Biochemist: This site on a BrnT family toxin from Hyphomicrobiales is mostly strands and loops, with greasy side chains lying among polar and charged ones. How does a nanobody cover such a surface without leaving polar groups stripped of water and unpaired?

The target sequence: MGQNATCSWHDEKREIVFRSRGIDFADLEAFFCDSQAIVRLDDRRDYGEQRFNMLAREFGVVLNITFTPRAGRYHLISARIANRKEREIYAEAKR

The starting nanobody: QVQLVESGGGLVQAGGSLRLSCAASGRSISEYVMAWFRQAPGKEREFVAAVFVSSYTEYADSVKGRFTISRDNAKNTVFLQMNSLKPEDTAVYYCAALSSGGWVNLRRGYDYWGQGTQVTVSS

Predicted structure:
């Protein structure tokens, strides 16, 4: 179990996502500072905890970050580059 | 439709405490992200605190450690416990509700708003 001040994660998942997508969970806390970030409840997998998708921008890129709140941190489940539709939704929400 | 009514505002001395309530009707708040905003004279409305459906909370930096948002789904009510109040906390406080079914900005863009309750903090 890894963590920083803002986020937590399973180290095995951090490694998988980094190897497959070049996204390191340890670098994602800045995305939670995006005042234009938008979130949606992700209820496709309900195992007794709520999951959220967040579209947030930092470092010139919009990510879709999947997380669940735990113990005062955002527990990171997955992260990927936002697709075209998501980038359009993010841009329209800024208005 | 959900209707939101704030109460519990008033005059309080600096360093004091106040507890705001937001009674909801029409729909259960268990389906909504609930939030408090405030607006001081001559300023824009600003985010104060939110509580997710999962009970996770977010706070503006200016109130962290002093304010606590909570929800009581059985009473269909959201609370804001405000401690260590300062004159700069003087504002009209608004309760807001946000449907969890779409993409939403937690700091703005809420679907439903109350009419507000005045909080005045004297030195």
């Amino acid at each position: 179990m890894g963590q920083n001040a803002t986020c937590s994660w399973h180290d095995e998942k951090r490694e998988i996502v980094f190897r497959s997508r070049g996204i390191d969970f340890a670098d994602l806390e800045a995305f939670f500072c995006d005042s234009q970030a938008i979130v949606r409840l992700d209820d496709r997998r309900d195992y007794g905890e709520q999951r959220f998708n967040m579209l947030a921008r930092e470092f010139g890129v919009v990510l879709n970050i999947t997380f669940t709140p735990r113990a005062g941190r955002y527990h990171l489940i997955s992260a990927r580059i936002a697709n075209r539709k998501e980038r359009e939704i993010y841009a329209e929400a800024k208005r | 439709q959900v209707q939101l009514v704030e109460s519990g505002g008033g005059l309080v001395q600096a360093g004091g405490s106040l507890r705001l309530s937001c009674a909801a009707s029409g729909r259960s708040i268990s389906e909504y992200v609930m939030a408090w905003f405030r607006q001081a004279p001559g300023k824009e409305r600003e985010f104060v605190a939110a509580v997710f459906v999962s009970s996770y909370t977010e706070y503006a930096d200016s109130v962290k450690g002093r304010f606590t948002i909570s929800r009581d789904n059985a009473k269909n009510t959201v609370f804001l416990q405000m401690n260590s109040l300062k004159p700069e906390d003087t504002a009209v406080y608004y309760c807001a509700a946000l449907s969890s079914g779409g993409w939403v900005n937690l700091r703005r863009g809420y679907d439903y708003w109350g009419q507000g309750t005045q909080v005045t903090v004297s030195s």

Structural biologist: We can follow that candidate by candidate, comparing each with the running best. All structures here are computed, and the effects on binding are predicted from them, not measured. Residues are numbered sequentially along each chain, with no antibody numbering scheme, and substitutions are always in the binder.

Biochemist: What does N105S, in CDR3, do to the starting design?

Structural biologist: It is predicted to bind worse. Serine is shorter than asparagine and lacks its amide, but neither design settles into a reliable position on the target, so contacts cannot explain the difference. The start remains the running best.

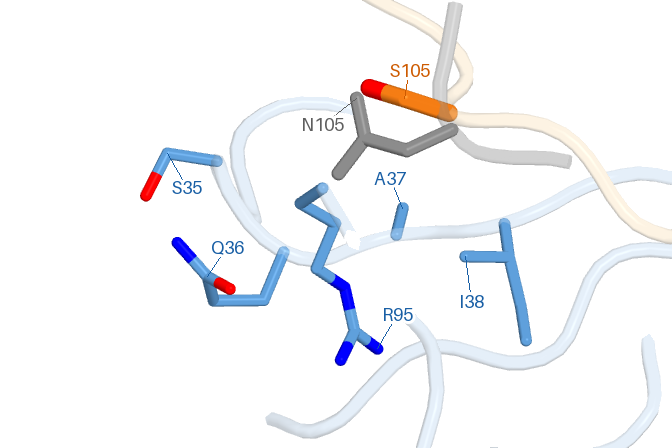
N105S near target S35, A37 and R95, with the old side chain gray, the new one orange and target residues blue. The close-ups each come from a single predicted structure, whose polar contacts are dashed; the description keeps to bonds found in a majority of the models.

Biochemist: And S54I, in CDR2?

Structural biologist: The modelled interface improves greatly. The nanobody now has a well-defined placement, with I54 resting against target Q50. A side chain larger than serine may help seat CDR2, although that contact alone hardly explains so large a gain. This becomes the running best.

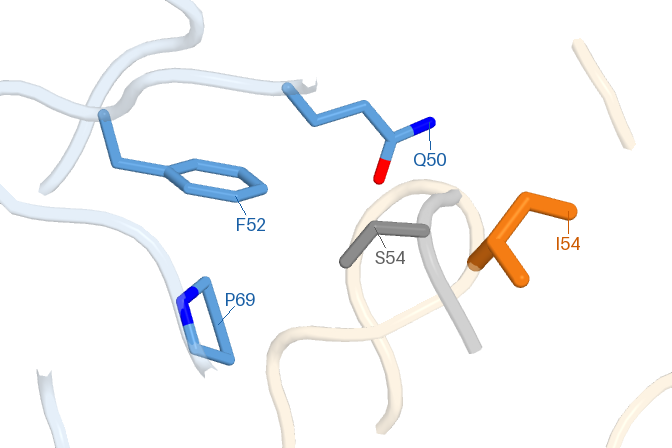
S54I beside target Q50, F52 and P69.

Biochemist: What about G102Y, W103M and R108A together in CDR3?

Structural biologist: That candidate is predicted to bind far worse, and its placement becomes uncertain. In the running best, W103 lies against target I38, V39, R40, N53, M54, L55 and I89. R108 hydrogen-bonds to the backbone of target A93 and R95, while G102 grazes target V39 and R40. Methionine probably cannot replace the broad indole ring, but the substitutions are not separated, and none is kept.

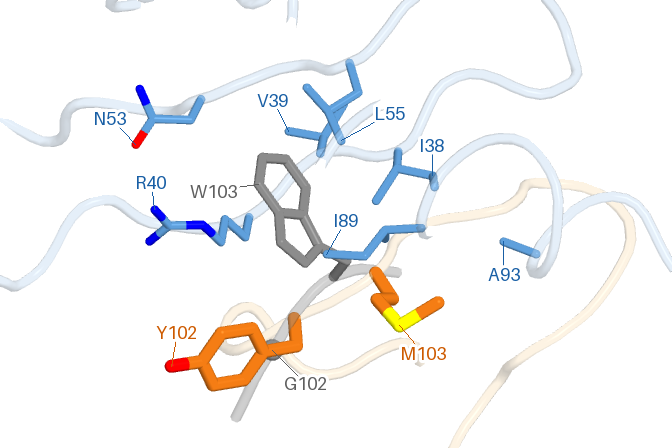
W103M and G102Y with target I38, V39, R40, L55 and I89.

Biochemist: How do S55G and Y56F in CDR2 fare alongside G102N?

Structural biologist: The modelled interface deteriorates sharply, again leaving no dependable placement. Beforehand, S55 touches target P69, and Y56 sits among target V39, F52, F67, P69 and Y74. Glycine could loosen the loop, the tyrosine hydroxyl could matter, or asparagine could crowd position 102. Any of these might contribute.

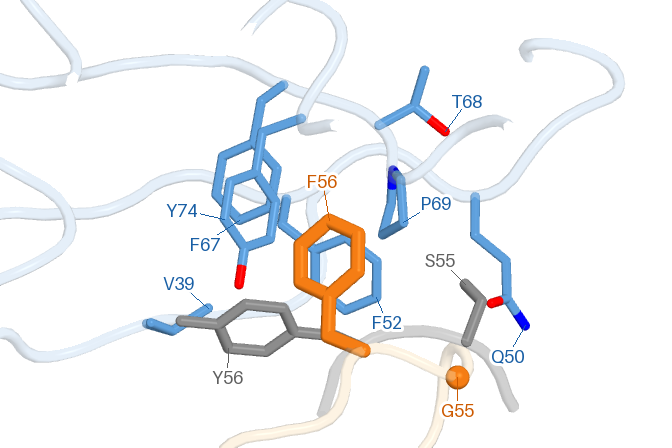
Y56F and S55G laid onto the earlier design's pose, near target F52, F67, P69 and Y74.

Biochemist: What happens with S55A alone?

Structural biologist: Predicted binding is about the same. Alanine meets target P69 just as serine does, so the hydroxyl seems dispensable. Elsewhere, the T57 backbone gains a hydrogen bond to target Y74, and R108 loses its bond to target R95. The running best keeps S55.

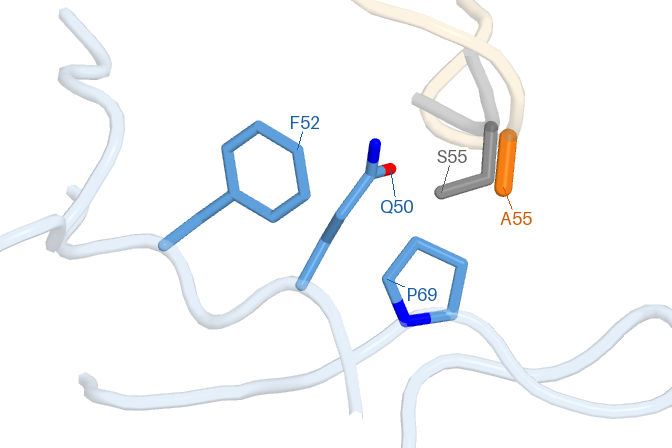
S55A next to target Q50, F52 and P69.

Biochemist: Suppose CDR2 takes Y56N and T57P.

Structural biologist: Then it is predicted to bind much worse. N56 touches target P69 and hydrogen-bonds to its backbone, but gives up the tyrosine's contacts with target V39, F52, F67 and Y74. P57 loses threonine's faint contact with target Y74. New interactions, including a hydrogen bond from binder E58 to target Y74, do not compensate. Uncovering that largely hydrophobic patch is a likely cost, though the proline's share is unknown.

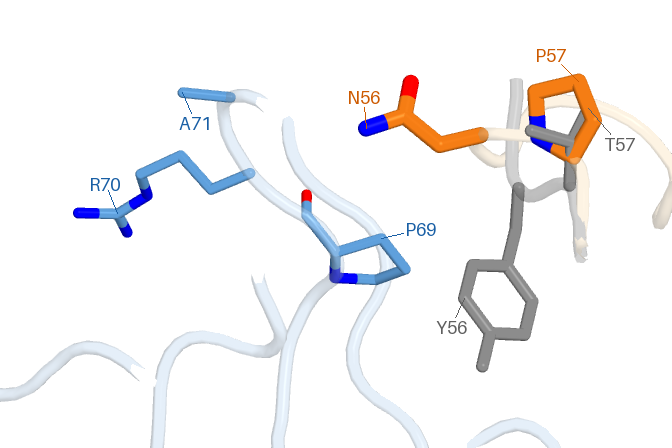
Y56N and T57P, with the old binder laid onto the new pose, near target P69, R70 and A71.

Biochemist: And I54F with N105Q?

Structural biologist: The modelled interface deteriorates. F54 reaches target L41 as well as Q50, but binder V53 loses its contact with that glutamine. N105 hydrogen-bonds to the backbone of target S35 and A37, whereas Q105 keeps only the S35 bond and leans on target Q36 and I38. The longer amide may fit the backbone less well, but either substitution could be responsible.

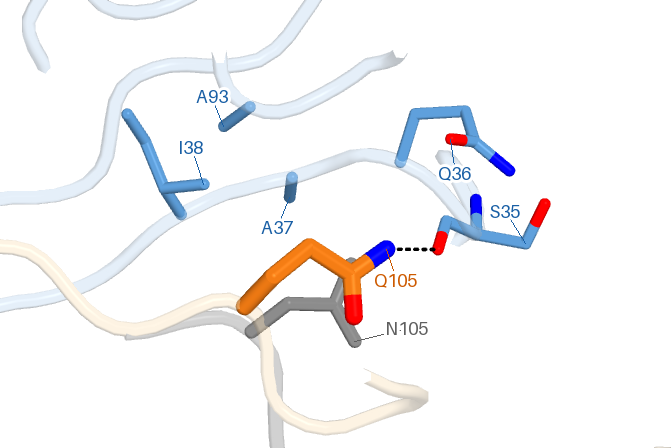
N105Q alongside target S35, Q36, A37 and I38.

Biochemist: What comes of F52W, S55P and G102L?

Structural biologist: Far worse predicted binding. The binder's F52, in CDR2, contacts target V39, R40, L41 and the target's own F52. Tryptophan, despite its size, loses L41. P55 leaves target P69, and L102 only brushes target V39 and R40, as glycine does. A bulkier ring or a proline-constrained backbone might distort CDR2. The running best still carries only S54I.

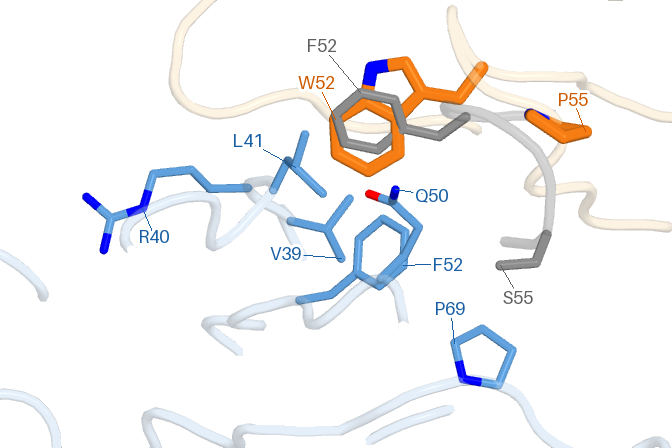
F52W and S55P facing target V39, R40, L41, F52 and P69.

Biochemist: How about G101S and R108S in CDR3?

Structural biologist: The modelled interface improves, and both substitutions enter the running best. The contacts do not explain why. Position 101 has no lasting contact either way, and S108 merely skims target R95, giving up arginine's hydrogen bonds to the target backbone and its contact with target K94. In this design, binder S55 hydrogen-bonds to target Q50, which I54 now only grazes.

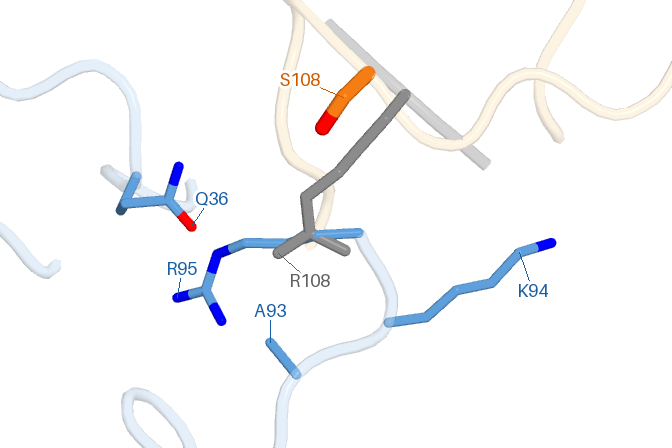
R108S near target Q36, A93, K94 and R95.

Biochemist: From there, what do L98M and N105P in CDR3 do?

Structural biologist: The candidate is predicted to bind far worse. Proline has no side-chain amide, and the hydrogen bonds to target S35 and A37 disappear. M98 loses leucine's slight contact with target K94. Binder L106 gains a backbone hydrogen bond to target A37, but S55 loses its bond to target Q50. I suspect the proline, which also restricts the loop, although it is not tested alone.

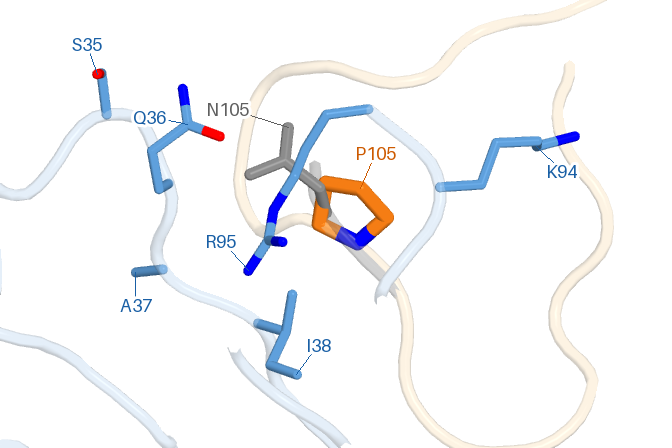
N105P with target S35, A37, I38, K94 and R95.

Biochemist: What about V53T by itself, in CDR2?

Structural biologist: The modelled interface deteriorates severely, and the nanobody can no longer be placed with confidence. V53 nestles against target L41, Q50 and F52. Threonine has nearly the same shape but swaps a methyl for a hydroxyl, so the likely penalty is burying a polar group against leucine and phenylalanine.

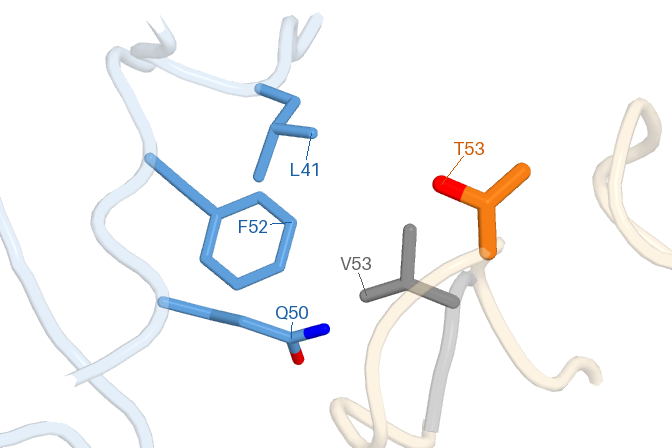
V53T laid onto the earlier design's pose, beside target L41, Q50 and F52.

Biochemist: And V53F combined with Y56N?

Structural biologist: Predicted binding is much worse. F53 retains target L41 and F52 but loses Q50, while N56 keeps only target P69 from the tyrosine's patch. Binder S55 also loses its hydrogen bond. This echoes the earlier Y56N candidate, so the phenylalanine's own effect is hard to judge.

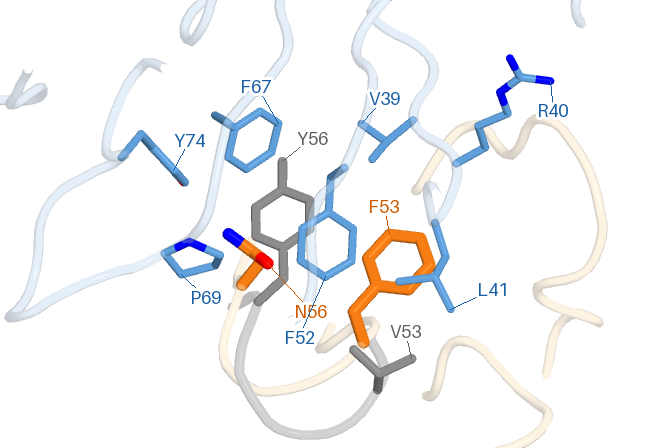
Y56N and V53F among target V39, L41, F52, F67, P69 and Y74.

Biochemist: How does V53I do with S55G?

Structural biologist: It is predicted to bind worse. Neither new residue holds a steady contact, so valine's packing and serine's bond to target Q50 both go, although binder I54 now settles against target L41 and Q50. Position 53 may be sensitive to size, or glycine may let the loop shift.

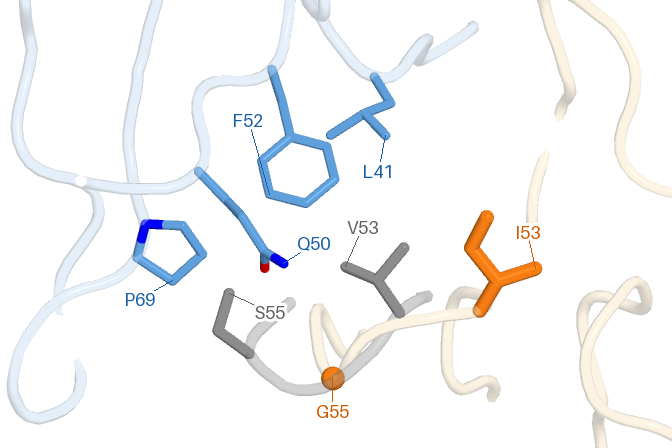
V53I and S55G near target L41, Q50, F52 and P69.

Biochemist: What is the effect of V104F, in CDR3?

Structural biologist: The modelled interface deteriorates. Position 104 keeps its backbone-to-backbone hydrogen bond with target V39, and the new ring adds packing there. However, binder F52 loses target V39 and R40, and binder V53 loses target F52. The ring seems to gain its contact at the expense of CDR2, and V104 stays.

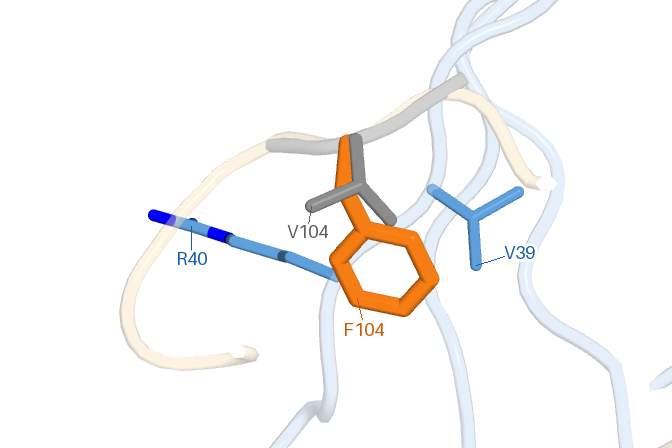
V104F beside target V39 and R40.

Biochemist: What about I54E, T57P and L98T together?

Structural biologist: This candidate is predicted to bind better and becomes the running best. E54 grazes target Q50 as isoleucine does, while P57 and T98 drop marginal contacts with target Y74 and K94, respectively. The visible gain is indirect, as binder F52 now meets target L41. Polar residues may suit these lightly engaged positions at 54 and 98, and proline may steady CDR2, but the credit belongs to the set.

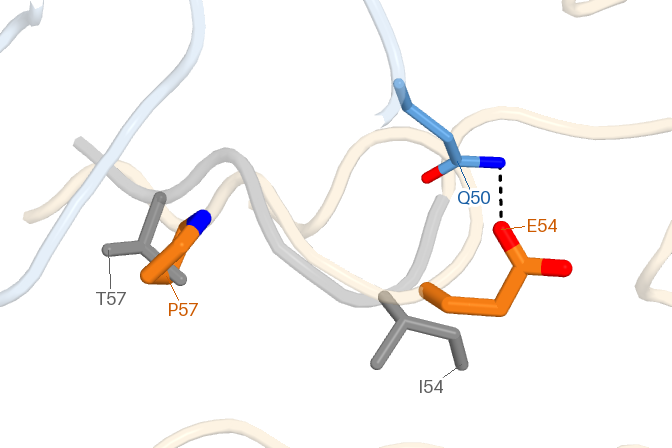
I54E and T57P with target Q50.

Biochemist: And Y56L with N105S?

Structural biologist: The modelled interface holds about level. Leucine keeps target F52, F67, P69 and Y74, losing only V39, which suggests that an aliphatic side chain can also cover this patch. S105 loses the hydrogen bonds to target S35 and A37, and the contacts do not show why that brings no net cost. The substitutions could offset each other, and neither is carried forward.

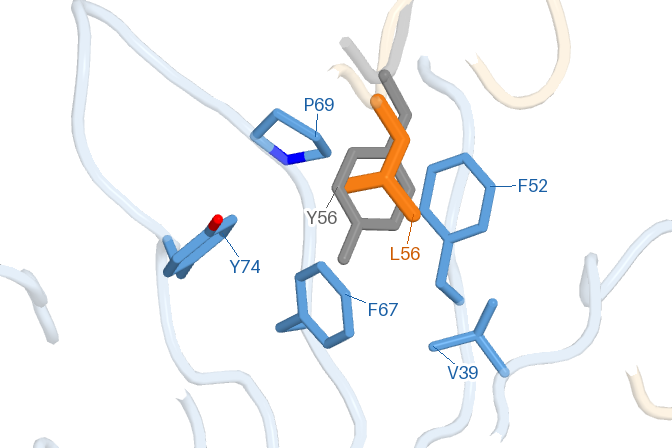
Y56L among target V39, F52, F67, P69 and Y74.

Biochemist: What does S55I do?

Structural biologist: It leaves predicted binding essentially unchanged. The hydrogen bond to target Q50 gives way to nonpolar contact with target F52, apparently an even trade. The running best retains serine.

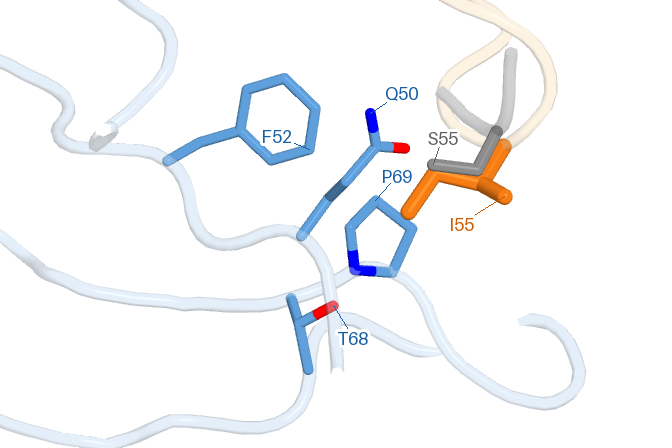
S55I next to target Q50, F52, T68 and P69.

Biochemist: How do E54L, S55G and N105V fare?

Structural biologist: The modelled interface deteriorates greatly. L54 rests against target Q50, but G55 makes no lasting contact. V105 touches target I38 and R95 and cannot form asparagine's hydrogen bonds. Binder F52 also loses target L41, and Y56 loses target F67 and Y74. Added hydrophobicity seems a poor exchange here for polar bonds that may help position the loops.

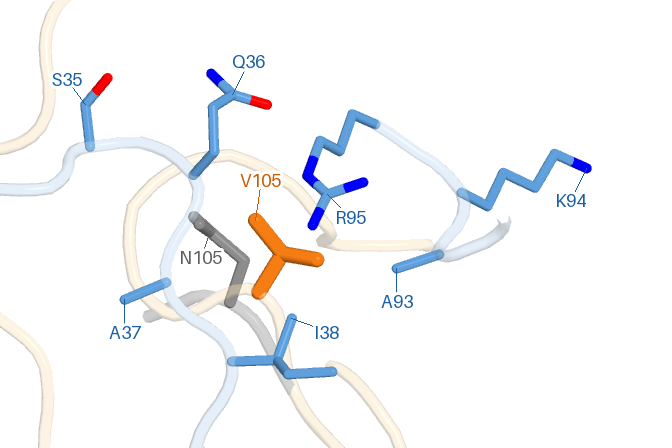
N105V alongside target S35, A37, I38 and R95.

Biochemist: And F52V, E54T and V104E?

Structural biologist: That combination is predicted to bind far worse. Binder V52 reaches only target F52, losing target V39, R40 and L41. T54 lightly brushes target Q50 and F52, and E104 preserves the backbone bond to target V39. Losing the phenyl ring is a plausible cause, though a charge beside that target valine could also cost something.

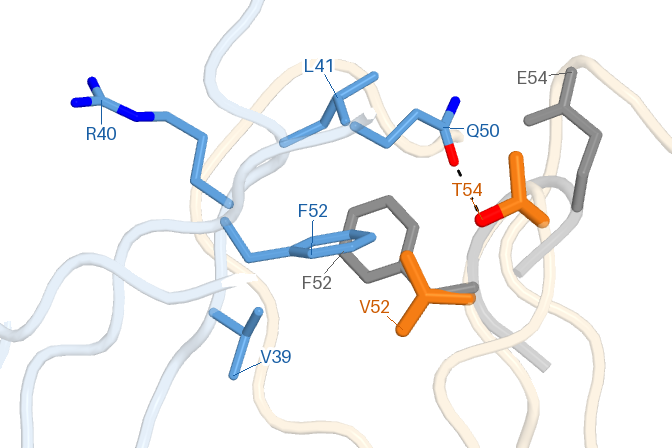
F52V and E54T facing target V39, R40, L41, Q50 and F52.

Biochemist: Which design comes out best overall?

Structural biologist: The one carrying S54E, T57P, L98T, G101S and R108S relative to the start, with position 54 passing through isoleucine. It is predicted to bind far better than the starting nanobody, and its interface is modelled with confidence.

Its sequence: QVQLVESGGGLVQAGGSLRLSCAASGRSISEYVMAWFRQAPGKEREFVAAVFVESYPEYADSVKGRFTISRDNAKNTVFLQMNSLKPEDTAVYYCAATSSSGWVNLRSGYDYWGQGTQVTVSS

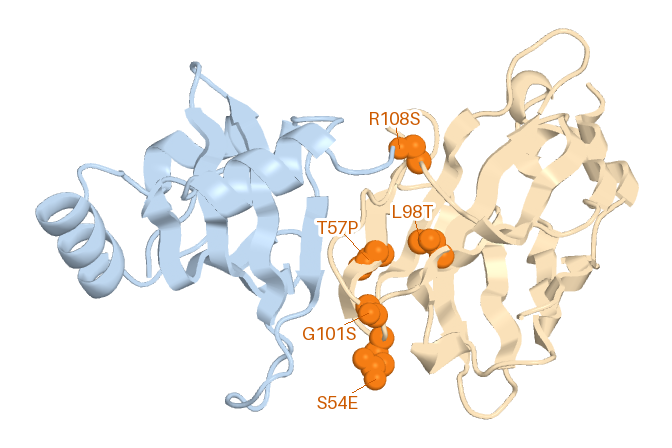
The whole final complex, with the target pale blue, the binder pale orange and side chains that differ from the start as orange spheres.

Biochemist: So what does this target want from a binder?

Structural biologist: The predictions favor hydrophobic cover for its strands, with hydrogen bonds nearby. In CDR2, that means phenylalanine at 52 against target V39, R40, L41 and F52, a compact nonpolar valine at 53, and tyrosine at 56 over the patch around target F67, P69 and Y74, where leucine may also serve. Binder S55 and E58 hydrogen-bond to target Q50 and Y74, respectively, though 55 also accepts alanine or isoleucine.

In CDR3, the favored design keeps a broad tryptophan at 103, a valine at 104 whose backbone pairs with target V39, and an asparagine at 105 for the backbone of target S35 and A37. The predicted gains come from positions around this core that touch the target lightly or not at all.

The clearest things to avoid are polar threonine at 53 and bulky phenylalanine at 104. With less certainty, because they come with other substitutions, the predictions also disfavor replacing binder F52, G102 or W103, glycine or proline at 55, asparagine at 56, and proline, valine or glutamine at 105.